# Editing a minibinder against flagellar protein FliS

The target was flagellar protein FliS from Planctomycetaceae.

Target sequence: MSFAQQAYRRSTQTQWTRIDLLLALYAATERTLLAGAAAVEQNDLDQASAKAVHARKQLLAILEGVEPGPDGGADNIRRLLTFCHHCVNVNTSASWNDAARIIRTLKSAFEGVQDEARQLEAAGEIPSLDVTSRRAVVA

Starting binder sequence: MSKKEFIKFFGLKILDKEDKDKLEEFVELLEEMLEEDEALSEEEIEIIKEIIKILKKRIKKMS

Predicted complex (target, then binder):
């Protein structure tokens, strides 16, 4: 790849989209939940408690990011996230793994629409990362 | 449910909040993830660092 091609690509591409950030957060949350399951399995109560604090913060941040309302699809996602939060509170190896499996399923669903979500954001049908102004790469 | 409706549910509405305390809480979470999650990919690290930058700029303007 030439220097001109690298400079051109950097100047014309939106660096990151909302779906990119969402997937990073889901991936990290899945890892936290699996670590909590492992901690409980190993009877490491201090580590399980530390992972529970982190997992709850992650799950609540994701939940706050889902559009609220009586929308059937949004309700299902919100119910699944609330159930994951409950699973962390139940604090058994099985409940932690149940939460992790749900997060992985949601992550996979959003991965399946990642390119389409990027296109919708570029077209202005989804708000950009900086809702006050989208400045970077528009020439 | 259409694909467009499904995509709407991932909006990360916390990014649109006008609540300084909630944005600060989210920045703290992201910073904790950078420090503690050894399995973050280079791409994930770049994304998280960029969003922290955006949020801190917004928080500064709120004061």

Nothing here was measured; all structures and outcomes are computed predictions.

## Design 1: Glu44Lys

The binder was altered by Glu44Lys, and its predicted grip loosened. In helix 3, Glu44 had rested against target Ala24 and formed a salt bridge with target Arg31. Lysine kept the alanine contact but lost the bridge, and a positive charge near the arginine probably accounted for the cost. The starting binder remained the current lead.

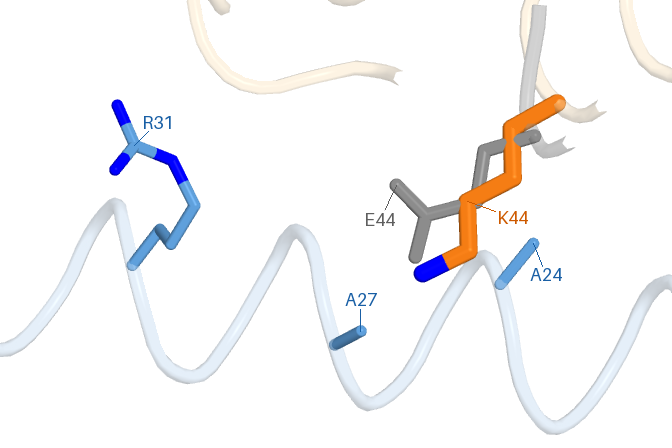
Glu44Lys with target Ala24, Ala27 and Arg31, showing the old side chain in gray, the new one in orange and target residues in blue. These views use one predicted model apiece and draw its polar contacts as dashes; the text goes by what most predictions agree on, which may be fewer bonds.

## Design 2: Leu29Phe

With Leu29Phe, modelled binding appeared essentially unaffected. Leu29, in helix 2, had lain against target Lys57 and Gln58. The larger ring also reached target Leu25 and Ala61, while the hydrogen bond to target His54 passed from binder Glu32 to Glu36. The wider contact brought no clear benefit, and leucine was retained.

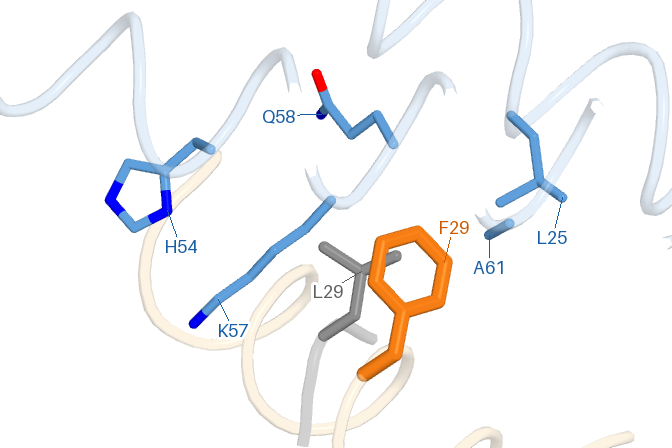
Leu29Phe beside target Leu25, His54, Lys57, Gln58 and Ala61.

## Design 3: Lys3His

Lys3His was predicted to be affinity-neutral. In helix 1, Lys3 had formed a salt bridge with target Glu116. Histidine replaced this with a hydrogen bond and also touched target Val113, apparently an even trade. The edit was not kept.

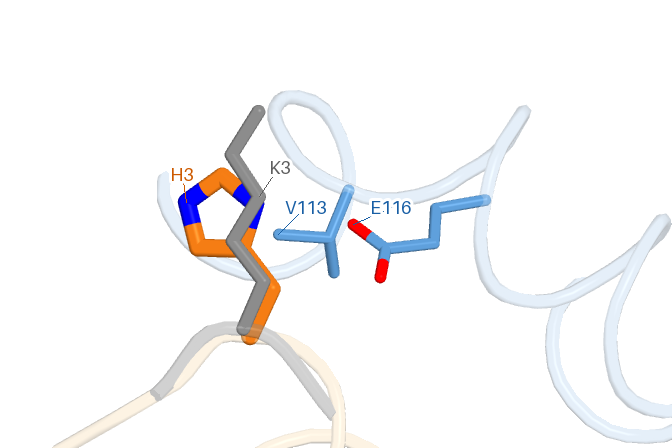
Lys3His with target Val113 and Glu116.

## Design 4: Leu12Phe

Leu12Phe left the binder's computed grip about as it was. In the loop after helix 1, Leu12 had nestled against target Leu21 and Leu22, with a backbone hydrogen bond to target Arg18. Phenylalanine preserved these and reached target Leu25, suggesting room for either hydrophobic side chain. The current lead was unchanged.

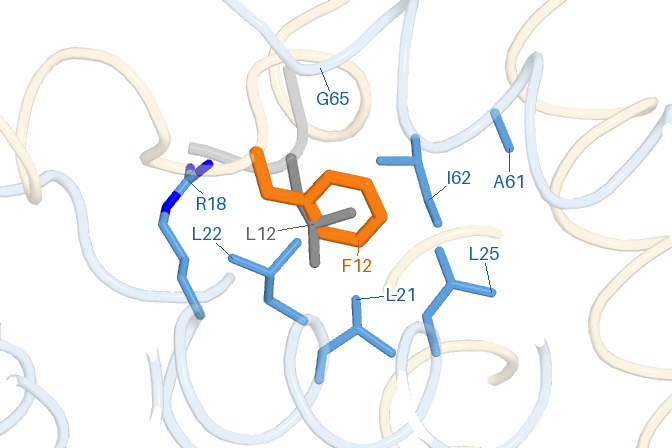
Leu12Phe near target Arg18, Leu21, Leu22 and Leu25.

## Design 5: Glu43Phe

In the presence of Glu43Phe, predicted binding appeared diminished. Glu43, in helix 3, had leaned on target Trp16, whereas phenylalanine met target Asp20 instead. Binder Glu46 also lost contact with the tryptophan. Uncovering that ring while setting a nonpolar group beside an acid may have been a poor exchange, and the edit was dropped.

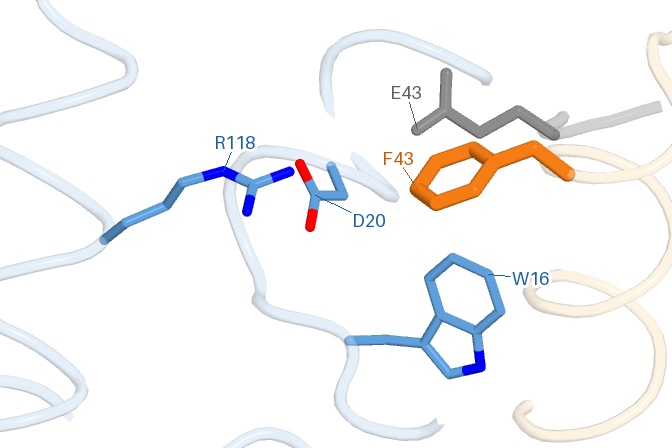
Glu43Phe with target Trp16, Asp20 and Arg118.

## Design 6: Glu32Met and Glu44Asp

Together, Glu32Met and Glu44Asp were computed to be affinity-reducing. In helix 2, Glu32 had made a hydrogen bond to target His54 and a salt bridge with target Lys57; methionine touched both but formed neither bond. Binder Asp44, a carbon shorter than glutamate, lost its hold on target Ala24 and Arg31. Either loss could have mattered, and neither edit was kept.

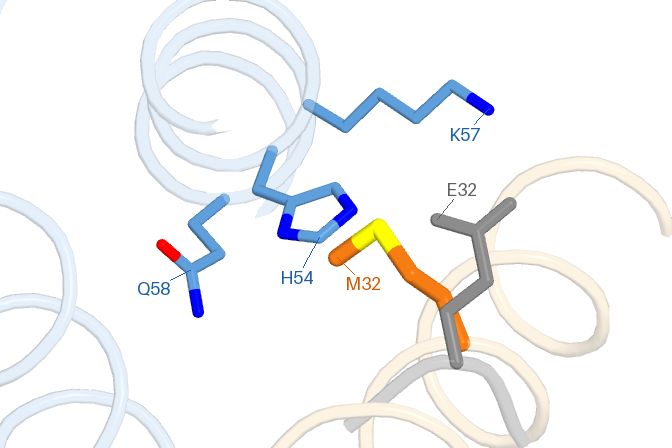
Glu32Met beside target His54, Lys57 and Gln58.

## Design 7: Gly11Gln and Arg58Lys

The binder received Gly11Gln and Arg58Lys, and its predicted grip tightened. At the end of helix 1, Gln11 kept glycine's backbone hydrogen bond to target Arg18 and added a side chain that reached target Ile126, which binder Ile7 released. Position 58, in helix 3, had no stable target contact before or after. The glutamine offered the more visible explanation, but neither edit was tested alone. Both entered the current lead.

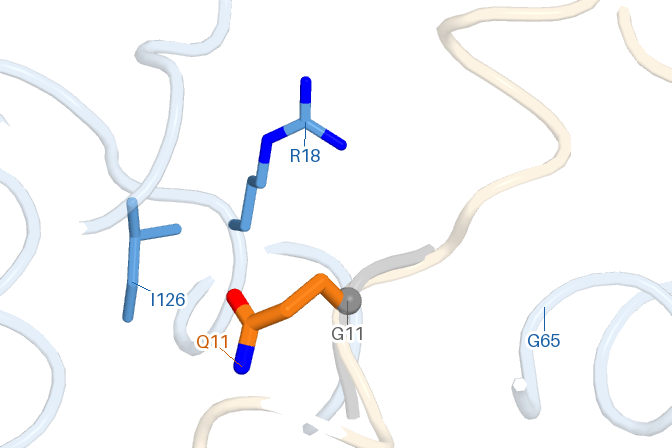
Gly11Gln with target Arg18, Gly65 and Ile126.

## Design 8: Leu12Ser

With Leu12Ser, modelled binding appeared greatly diminished. In the current lead, Leu12 had pressed against target Leu21 and Leu22 and shared a backbone hydrogen bond with target Gly65. The serine variant could not be placed reliably on the target, so its contacts were unknown. A small polar side chain probably could not cover the patch that leucine and phenylalanine had both suited. The edit was discarded.

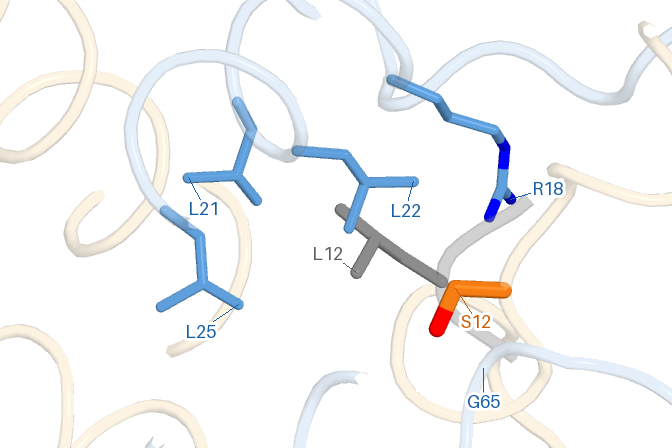
Leu12Ser near target Arg18, Leu21, Leu22 and Gly65.

## Design 9: Asp37Trp

The prediction for Asp37Trp was reduced affinity. In the loop between helices 2 and 3, Asp37 had formed a salt bridge with target Arg31. Tryptophan lay against target His54 and Gln58 instead, and binder Lys13 lost its bridge to target Glu67. The new packing apparently did not repay the lost charge pairs, so aspartate stayed.

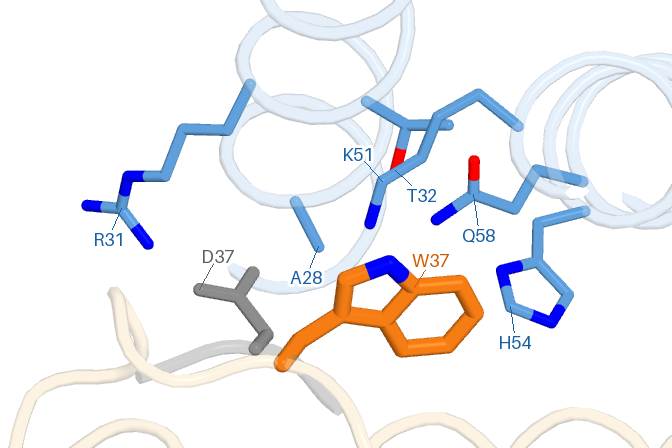
Asp37Trp with target Arg31, His54 and Gln58.

## Design 10: Phe6Glu

Altering the binder by Phe6Glu loosened its computed grip. From helix 1, Phe6 had covered target Ile77, Ala109, Phe110 and Val113. Glutamate made no lasting contact, plausibly because this nonpolar surface could not compensate a charge for leaving water. Salt bridges from binder Lys4 and Lys13 also disappeared. The current lead stood.

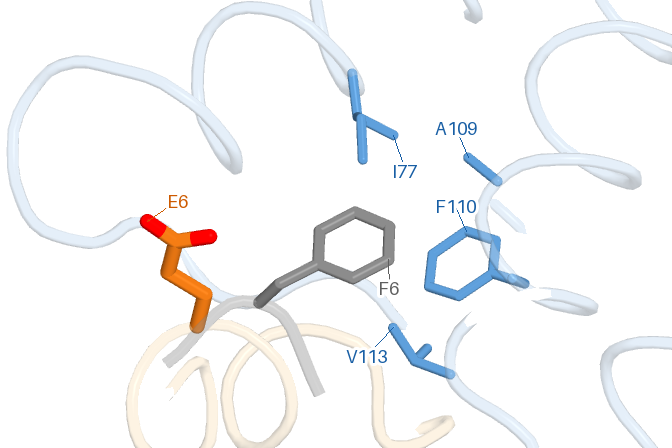
Phe6Glu beside target Ile77, Ala109, Phe110 and Val113.

## Design 11: Ile7Leu and Phe26Arg

In the presence of Ile7Leu and Phe26Arg, predicted binding fell sharply. Ile7, in helix 1, had contacted target Val113, Glu116, Ala117 and Leu120, while Phe26, in helix 2, had sat on target Ala61. No trustworthy bound arrangement emerged for the variant. Altered branching at position 7 or a charge at the nonpolar contact of position 26 could have been responsible, but the effects could not be separated. Both edits were dropped.

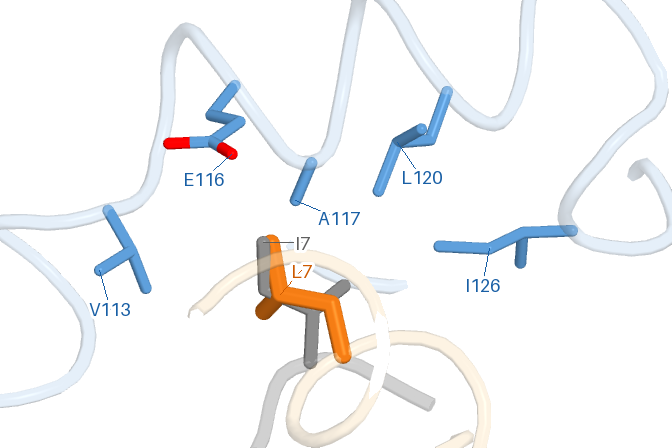
Ile7Leu with target Val113, Glu116, Ala117 and Leu120.

## Design 12: Phe10Leu and Met33Leu

The pair Phe10Leu and Met33Leu was predicted to be strongly affinity-reducing. In helix 1, Phe10 had touched target Val66, Ile77 and Phe110; leucine kept only the last. In helix 2, position 33 shifted from target Leu25 to Ala28. Binder Phe6 also came away from target Ala109, Phe110 and Val113. This wider loss of hydrophobic packing may have explained the drop, though it could not be assigned to either edit. Neither was retained.

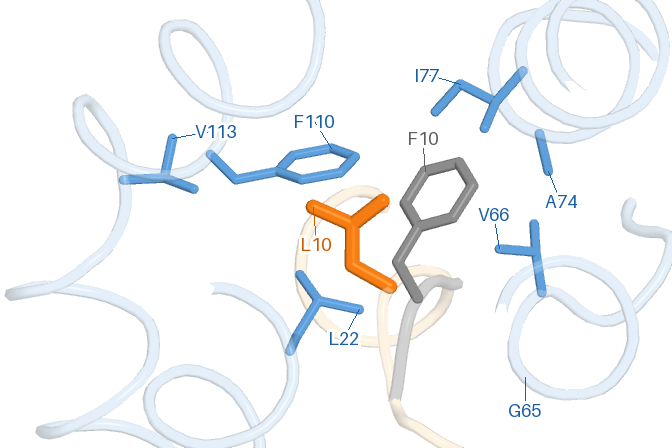
Phe10Leu near target Val66, Ile77, Phe110 and Val113.

## Design 13: Phe10Val

The binder was altered by Phe10Val, and its modelled grip tightened. Valine kept the contact with target Phe110 and exchanged target Val66 and Ile77 for Ala74, while binder Phe6 lost target Ala109. A compact side chain may have let helix 1 settle more comfortably, although the contacts alone did not explain the gain. Position 10 evidently did not require a ring, and Val10 joined the current lead.

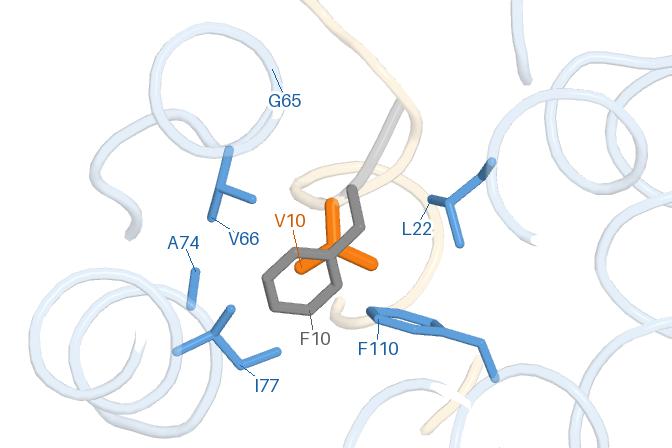
Phe10Val with target Val66, Ala74, Ile77 and Phe110.

## Design 14: Ile51Val

With Ile51Val, computed binding appeared enhanced. This helix 3 position touched target Leu21 and Leu129 both before and after. Valine preserved the branched, nonpolar character with one less carbon, but the unchanged contacts gave no reason for the improvement. The edit was carried forward.

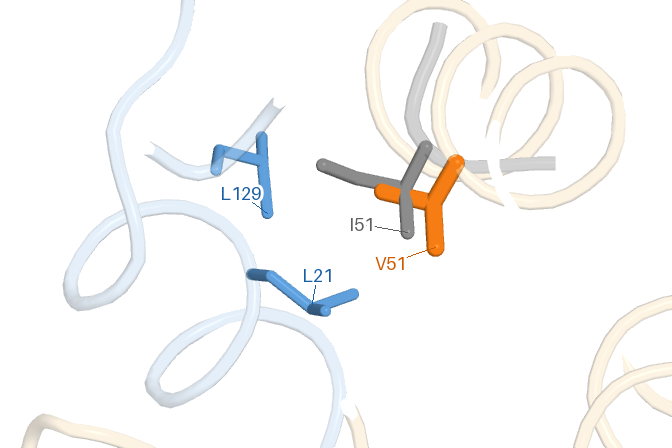
Ile51Val beside target Leu21 and Leu129.

## Design 15: Phe6Leu and Leu40Ala

Phe6Leu with Leu40Ala was predicted to be affinity-enhancing. In the current lead, Phe6 had touched target Ile77 and Phe110; leucine instead lay along target Ala109, Phe110 and Val113. Loop position 40 only grazed target Arg31 with either side chain. Elsewhere, binder Met1 reached target Leu106, and binder Glu32 regained its hydrogen bond to target His54. A better seating of helix 1 was plausible, but the gain belonged to the pair. Both edits were kept.

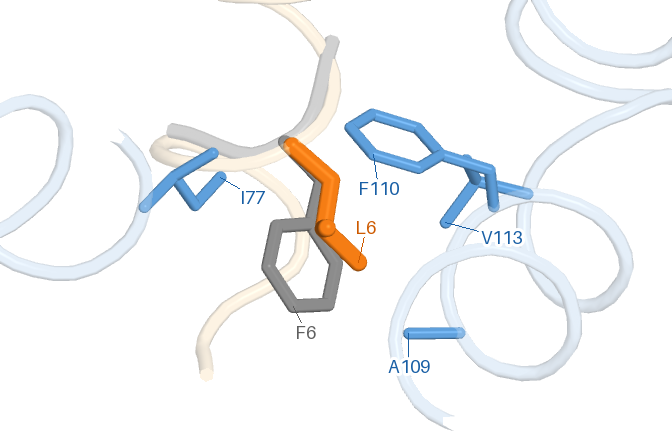
Phe6Leu with target Ile77, Ala109, Phe110 and Val113.

## Design 16: Leu15Glu

Leu15Glu loosened the binder's predicted grip. In the loop after helix 1, Leu15 had rested on target Arg18 and Leu21. Glutamate formed a salt bridge with that arginine, but binder Gln11 lost its backbone hydrogen bond to it, and binder Leu12 left target Leu21 and Leu22. The new charge pair seemed to come at the expense of the loop's fit, and the edit was dropped.

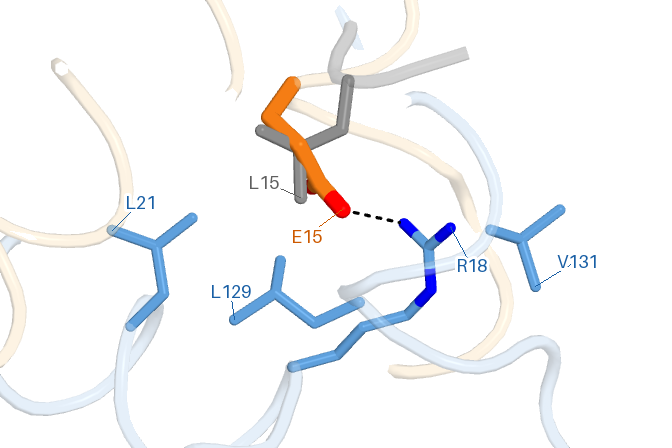
Leu15Glu near target Arg18, Leu21, Leu129 and Val131.

## The resulting binder

Design 15 was the best overall, with far better predicted binding than the start. It carried Phe6Leu, Phe10Val, Gly11Gln, Leu40Ala, Ile51Val and Arg58Lys.

Final binder sequence: MSKKELIKFVQLKILDKEDKDKLEEFVELLEEMLEEDEAASEEEIEIIKEVIKILKKKIKKMS

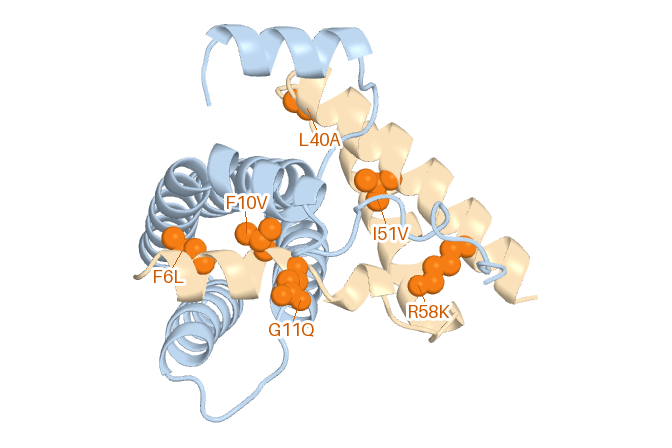
The final complex, with the target in pale blue, the binder in pale orange and side chains that differ from the start as orange spheres.

## What FliS wants from a binder

The predictions favored a nonpolar face on helix 1, with binder Leu6, Ile7, Phe9 and Val10 covering the target surface around Phe110, Val113 and Ala117. They also favored hydrophobic side chains at binder loop positions 12 and 15, around target Leu21, alongside the backbone hydrogen bond from binder Gln11 to target Arg18. Binder Phe26 and Met33 covered target Leu25, though each was edited only in a pair. Fit seemed to count for more than bulk: valine was preferred at binder positions 10 and 51, while phenylalanine at 12 or 29 brought no clear gain.

Around these patches, the predictions favored keeping the binder's acidic residues: Asp37 and Glu44 for target Arg31, Glu43 against target Trp16 and, less certainly, Glu32 for target His54 and Lys57. They argued against a positive charge facing target Arg31, aromatic replacements at binder positions 37 and 43, and polar or charged side chains at binder positions 6, 12 and 15, even where a new salt bridge formed.